Worked Changes in a Minibinder Against an HU Family DNA-Binding Protein

A single tryptophan stands out on this target: it is the only one in the chain, and it sits on a helix among alanines, leucines and a phenylalanine. The target is an HU family DNA-binding protein from Pseudomonadaceae, a small bacterial protein that binds DNA. The surface in question combines helices, strands and a loop, with greasy patches next to charged residues.

Target: MNRAELVERMSALTEQSKAATDLALWAFIESVQEIVADGDKVTLVGFGVFESRTQSARPARIGRNPQTGEDIEVPATPESVLPRFRPGRKFKDQVRAKHG

Starting binder, 73 residues: GDDSPESKAAKLKKMMKIGAAGFDILQEILEMIAKAGADEMSDKDRKDMEKSKKKISEHFKKLEKKKILKALQ

The predicted pose of the binder on its target:
């Protein structure tokens, strides 16, 4: 299912135009991205939480090719902040009920 | 032709109508999510969700205003 198919489904469910529905979906996506980028979280109880998390930096090192034994340079990985979604209990329960 | 004052006014009216409907849809979705989770909300969860709803709603109005201003240029 792509964005256009999602908008069509939402439009049919709400009996609203596709143009208005697409704007609502786009605005929701843009809002979540901006709020999380700012360091806040979006809490939608029963659905889940959109938030950021910090990954630790990893220094550069010399690794080994396990096939040849030759040294290879593994570059540093900087500290980074990444988005994540934490599904709510209701959402997880609904998925488990369908998949056993 | 399509740059006439009358044509610009019609385009703006259409954009505002679509924006108002889009805002209503967004509010309905947020309310439906809140109702679905209401029985299991702590006081903290309720405050967090209300804060999130307000931020999303304010951001929508900001995006709509930006689109309208861009269309007038």
């Amino acid at each position: 299912m792509n964005r256009a198919e999602l908008v069509e489904r939402m439009s049919a469910l709400t009996e609203q135009s596709k143009a208005a529905t697409d704007l609502a979906l786009w605005a929701f996506i843009e809002s979540v991205q901006e709020i999380v980028a700012d360091g806040d979280k979006v809490t939608l109880v029963g659905f889940g939480v959109f938030e950021s998390r910090t990954q630790s930096a990893r220094p550069a090192r010399i690794g080994r090719n396990p096939q040849t034994g030759e040294d290879i340079e593994v570059p540093a990985t900087p500290e980074s902040v990444l988005p994540r979604f934490r599904p709510g209990r209701k959402f997880k329960d609904q998925v488990r009920a369908k998949h056993g | 032709g399509d740059d006439s004052p009358e044509s610009k006014a019609a385009k703006l009216k259409k954009m505002m109508k679509i924006g108002a409907a889009g805002f209503d849809i967004l509010q309905e979705i947020l309310e439906m999510i809140a109702k679905a989770g209401a029985d299991e909300m702590s006081d903290k969860d309720r405050k967090d969700m209300e804060k999130s709803k307000k931020k999303i709603s304010e951001h929508f109005k900001k995006l709509e205003k930006k689109k309208i201003l861009k269309a007038l240029q």

The tryptophan is the target's W26, and the binder's L63 rests against it. Two binder helices make most of the interface. Helix 1 places I18 and I25 against the target's helical A19, A20, T21 and A24, and I33 against L44. Helix 2 runs from V45, T43 and V42 to F28, S31, E34 and W26. The loop between them brings E40 to R89 and M41 to V45. Structures and outcomes here are all computed, and no experiment stands behind them. Each step is compared with the current lead, which changes only when a mutation beats it.

What if I25, in the middle of helix 1, is cut back by I25->A? Predicted affinity is unchanged, and the starting design stays the current lead. I25 touches the target's Q16, A20, T21 and A24, while A25 reaches only T14 and Q16. The binder's I29 picks up M10 and T14, which may offset the loss.

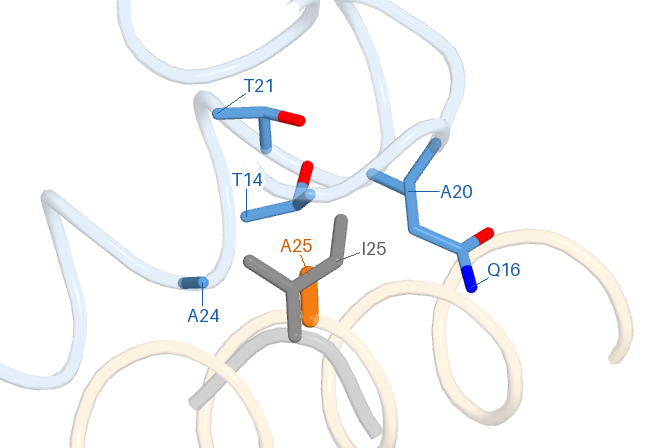
I25->A with the target's T14, Q16, A20, T21 and A24; the old side chain is gray, the new one orange and the target's residues blue. Here and below, any dashes link polar atoms that lie close in one sampled model; the description keeps to bonds found in a majority of the models.

What do three changes along helix 1, I18->M/L30->Y/I33->L, do together? Predicted affinity falls sharply, and the lead stays. Before, I18 touches A19 and A20, I33 touches L44, and L30 only grazes L44. Afterward the model gives no placement firm enough to read contacts from. The mutations arrive together, so the blame cannot be assigned to any one of them.

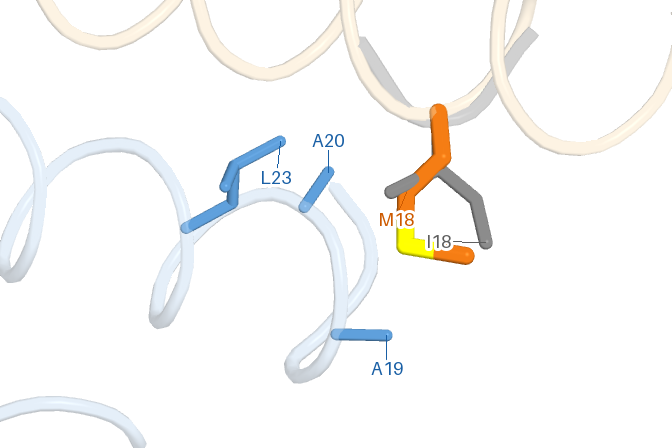
I18->M, from the triple change, with the target's A19, A20 and L23.

How does position 25 respond to a lighter trim, I25->V? The mutation comes out ahead in the prediction and becomes the current lead. V25 keeps all four neighbors of I25: Q16, A20, T21 and A24. The contact list therefore doesn't explain the gain; perhaps a slightly smaller greasy side chain suits a surface containing two alanines.

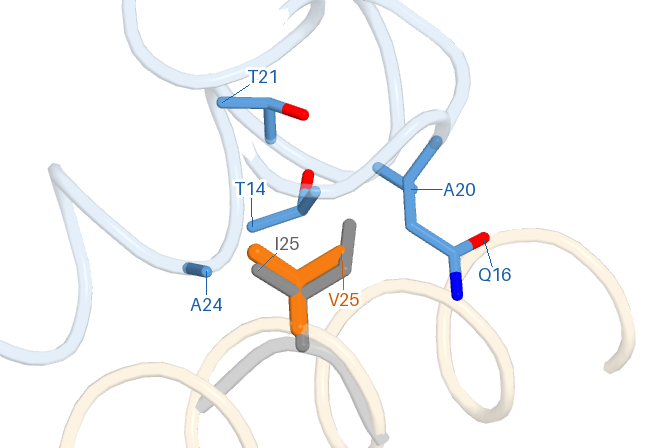
I25->V with the target's T14, Q16, A20, T21 and A24.

In the loop, does M41->L change anything? The calculation sees no difference, so the lead stays. Both side chains touch the target's V45, also in a loop. One flexible greasy residue replaces another of similar size, which probably accounts for the tie.

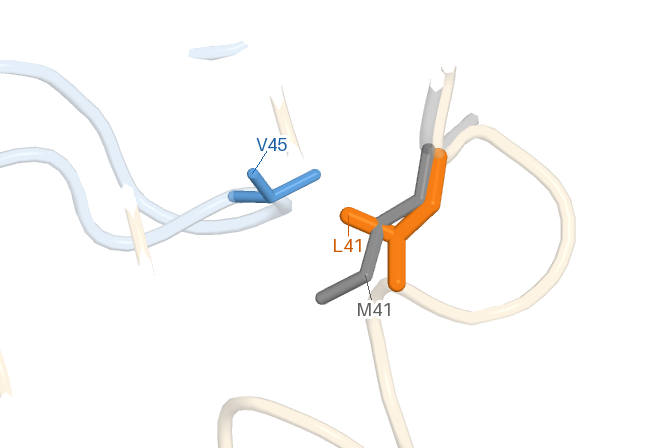
M41->L with the target's V45.

G37, at the end of helix 1, has no side chain and only skims V45 and G46; what does G37->A add? Predicted affinity holds level, and the lead stays. A37 now rests on V45, but elsewhere the binder's D48 loses its salt bridge with the target's K41, and K44 is no longer close to that same lysine. The small added contact may simply be balanced by the lost one.

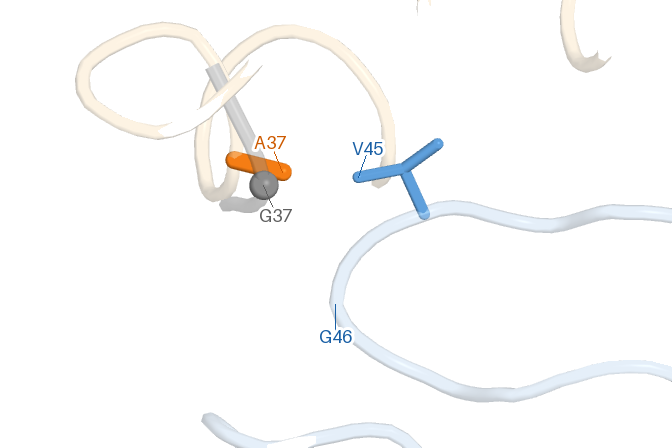
G37->A with the target's V45 and G46.

Can a charge on helix 1 be exchanged for grease with E28->L? The prediction is a draw, and E28 remains in the lead. Glutamate and leucine both touch the target's T14. No charged partner is listed for E28, so losing its charge plausibly costs little.

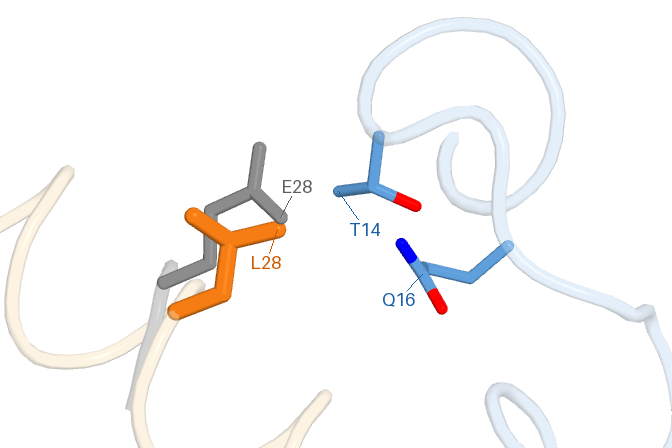
E28->L with the target's T14 and Q16.

On helix 2, D48 forms a salt bridge with K41 and touches T43, so what follows from D48->S? Nothing measurable in the prediction: affinity stays even and the lead is kept. S48 gives up the salt bridge but gains a hydrogen bond to T43 while still touching it. One polar contact seems to stand in for another.

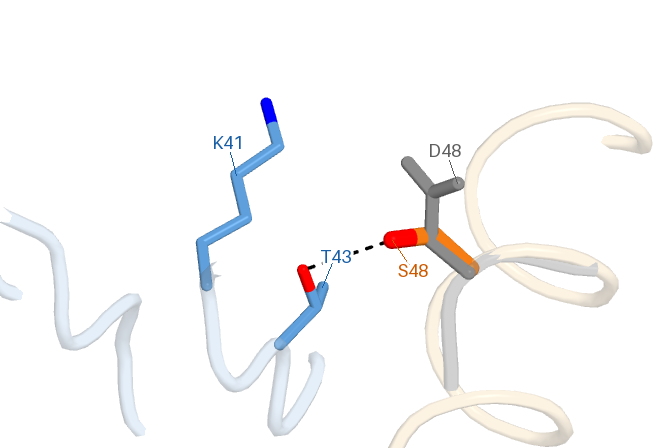
D48->S with the target's K41 and T43.

With valine now at position 25, what does V25->L do? It is disfavored by the calculation, and V25 stays. L25 gains T14 and keeps Q16, T21 and A24, but loses A20. Elsewhere E28 loses T14, M32 loses L13 and H59 loses E30, while S52 gains a hydrogen bond to the backbone of K41. The larger side chain probably disturbs its surroundings more than it helps.

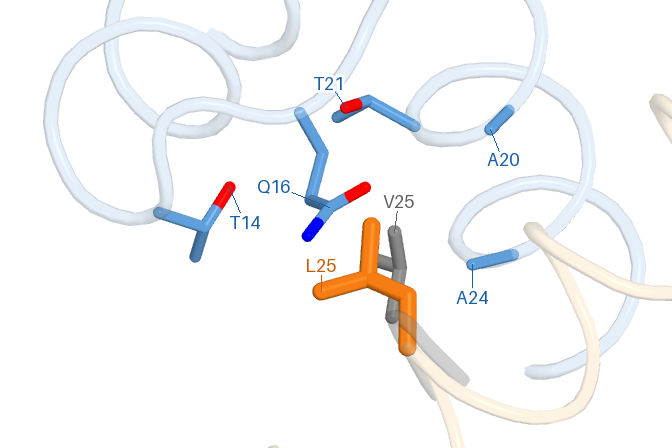
V25->L with the target's T14, Q16, A20, T21 and A24.

F60, on helix 2, lies against the target's L23 and A27; does a hydroxyl matter in F60->Y? Predicted affinity is neither higher nor lower, so the lead stands. Y60 keeps both contacts, as one aromatic ring replacing another might. The D48 salt bridge with K41 disappears from the model, again without a predicted penalty.

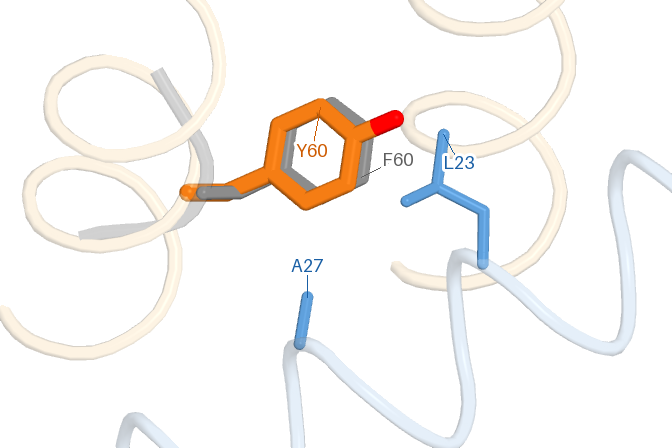
F60->Y with the target's L23 and A27.

What if the loop methionine becomes much larger, M41->W? Predicted affinity falls, and M41 stays. W41 still touches V45, and K62 even gains a salt bridge with the target's E34. However, the hydrogen bond from A36's backbone to K90 is lost. The bulk of tryptophan may be hard to fit here, where leucine made no difference.

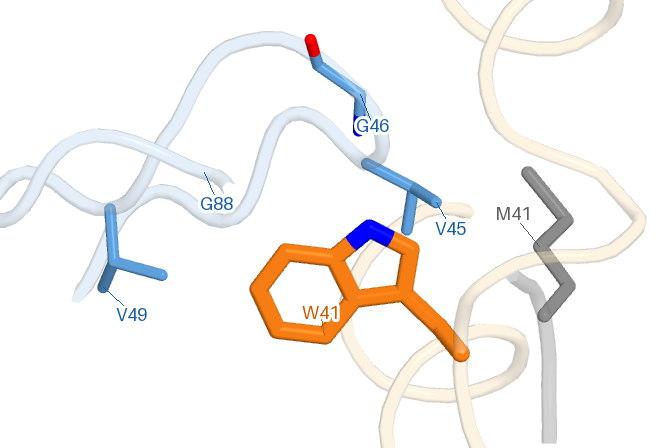
M41->W with the target's V45, G46, V49 and G88.

At the start of helix 2, D45 touches V45; what does reversing its charge, D45->K, do? Predicted affinity rises, and K45 joins the current lead. K45 still touches V45, and the binder's A36 now touches K90. These contacts don't explain the size of the gain. Lysine's longer greasy stem may suit valine better than a short acid does, but that is only a guess.

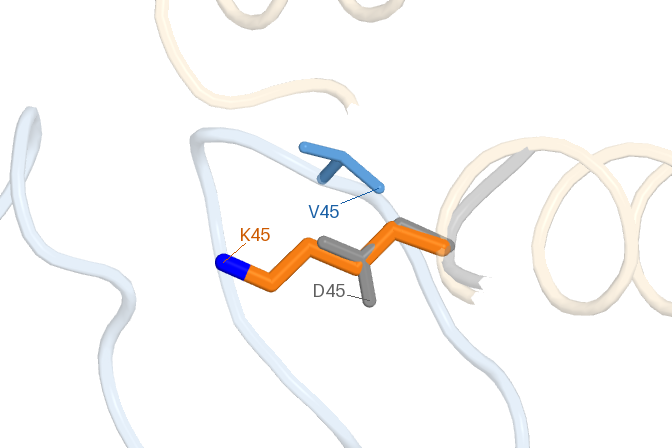
D45->K with the target's V45.

Further along helix 2, I56 sits against F28 and S31; how does its isomer fare in I56->L? The calculation favors it, and L56 is carried forward. L56 keeps F28 and trades S31 for V42, while the binder's L26 loses F28. Swapping a polar neighbor for a greasy one is a plausible source of the gain.

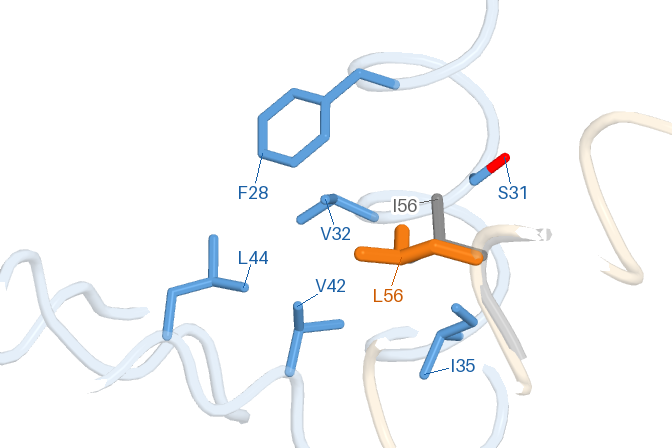
I56->L with the target's F28, S31, V32, I35, V42 and L44.

What happens when K13 on helix 1 and two residues on helix 2 change at once, K13->A/H59->M/E64->H? Together they come out ahead in the prediction, and all three enter the lead. Position 13 has no steady target contact before or after. M59 loses the hydrogen bonds H59 makes to S31 and E34 but still touches both. H64 settles on L23, which E64 only brushes, and K51 gains a salt bridge with D40. Greasier or less charged contacts may help, but the step cannot show which mutation matters.

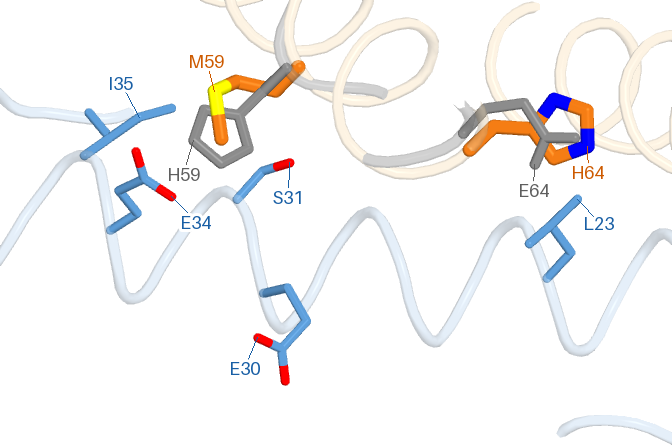
H59->M/E64->H with the target's L23, E30, S31, E34 and I35.

E40, in the loop, touches V45 and R89, and its side chain hydrogen-bonds to the backbone of R89 and K90; does the shorter acid in E40->D manage as well? The prediction calls it even, and E40 stays. D40 loses those hydrogen bonds and only skims V45 and R89, presumably because it is shorter. The binder's I33 gains G46, which may compensate.

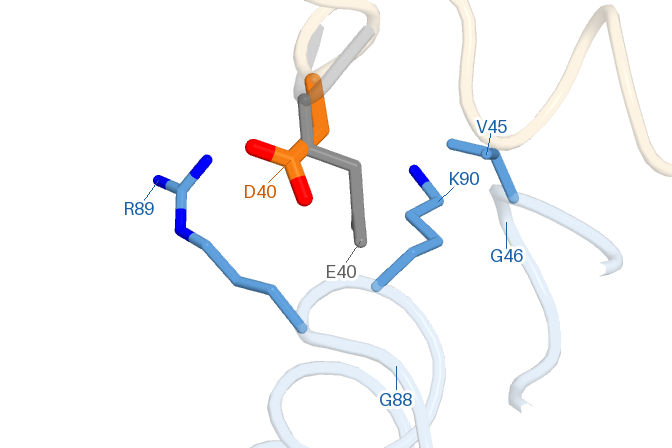
E40->D with the target's V45, G46, G88, R89 and K90.

K55, on helix 2, touches I35; what if its charge is reversed by K55->E? Predicted affinity barely registers the mutation, and K55 is kept. E55 loses I35 and lies near the target's D40, where like charges should repel. That the prediction shows no cost suggests this position carries little weight.

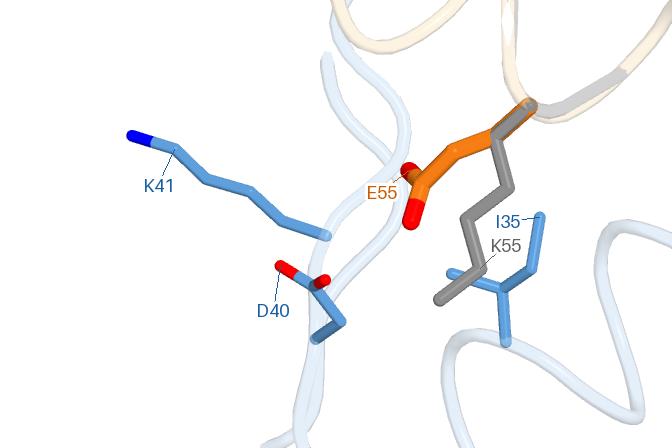
K55->E with the target's I35, D40 and K41.

Can an aromatic ring replace the loop acid, E40->Y? Again the two are level, and the lead is unchanged. Y40 touches R89 and K90 but gives up V45 and the backbone hydrogen bonds. Contact with the ring may make up for the lost polar ones.

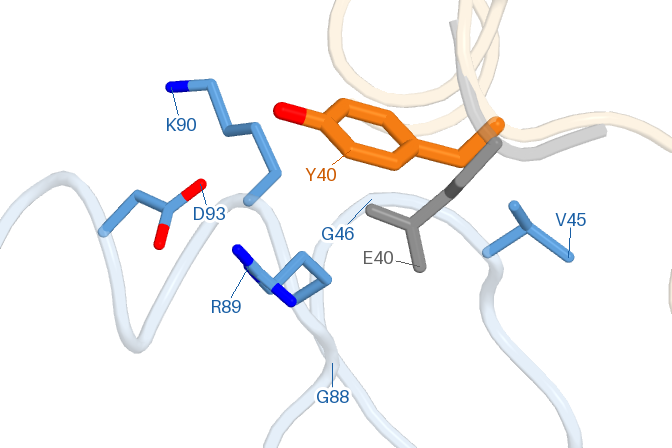
E40->Y with the target's V45, G46, G88, R89, K90 and D93.

Near the start of helix 1, I18 touches A19; what does I18->Y bring? Predicted affinity is lower, so I18 remains. Y18 touches the same alanine, so the contacts alone don't explain the drop. A large ring with a polar end may be a poor match for so small a partner.

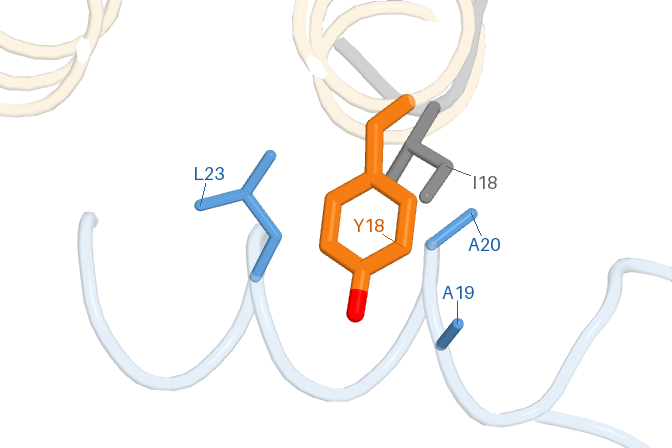
I18->Y with the target's A19, A20 and L23.

Does the new methionine on helix 2 have a rival in M59->L? The calculation separates them by nothing meaningful, and M59 stays. L59 keeps S31 and E34 and adds I35. Similar size and greasiness probably make the two interchangeable.

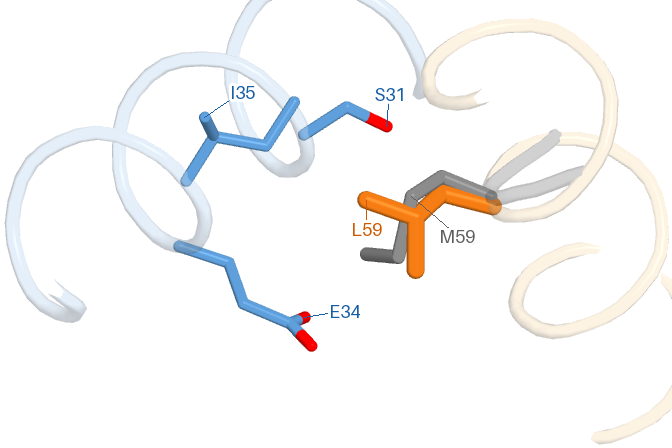
M59->L with the target's S31, E34 and I35.

Finally, what does shortening the acid on helix 1, E28->D, do? Predicted affinity stays put, and E28 is retained. D28 only grazes T14, as its shorter side chain might suggest. Meanwhile V25 exchanges A20 for T14, and M59 gains I35, so small shifts seem to cancel.

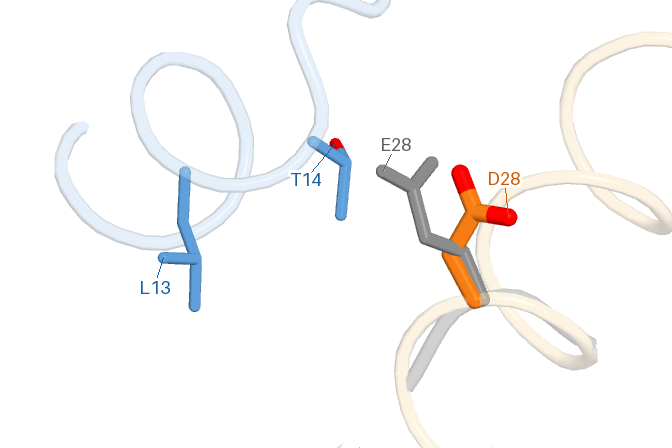
E28->D with the target's L13 and T14.

The overall best is therefore the lead carrying I25->V, D45->K, I56->L and K13->A/H59->M/E64->H. Its predicted affinity is far higher than that of the starting design, and the interface is modelled with confidence.

Final binder: GDDSPESKAAKLAKMMKIGAAGFDVLQEILEMIAKAGADEMSDKKRKDMEKSKKKLSEMFKKLHKKKILKALQ

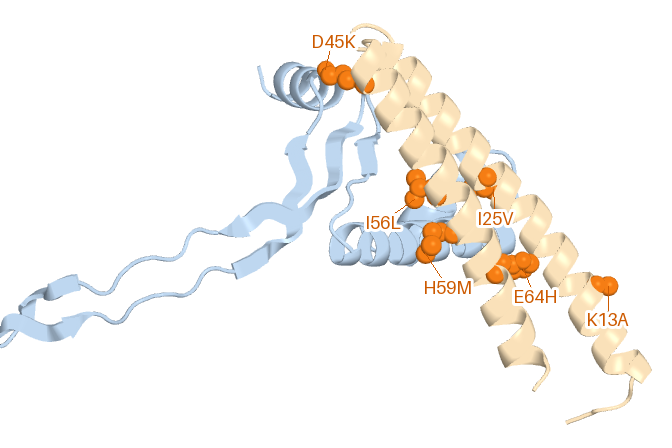
The whole final complex, with the target pale blue, the binder pale orange and the side chains that differ from the start shown as orange spheres.

What does this target want from a binder? The predictions favor a greasy face on both helices. On helix 1, position 25 does best with valine: alanine merely ties with isoleucine, and leucine does worse than valine. Position 18 favors isoleucine over tyrosine against A19. On helix 2, leucine is favored at 56 beside F28, and an aromatic ring at 60 suits L23 and A27, with or without a hydroxyl. At 59, methionine and leucine are equally good, though methionine's advantage over histidine is unproven because it arrived with two other changes. L63, beside W26, is never varied, so its importance is only inferred.

Around V45, the predictions favor a flexible, greasy residue at binder position 41 and lysine rather than aspartate at 45. Other positions are forgiving: 28, 37, 40, 48 and 55 each accept the replacements tried, even when a salt bridge or hydrogen bond is lost. What the predictions advise against is excess bulk, such as tryptophan at 41, tyrosine at 18 or leucine at 25, and changing 18, 30 and 33 together as tried here, though which of those three does the harm remains open.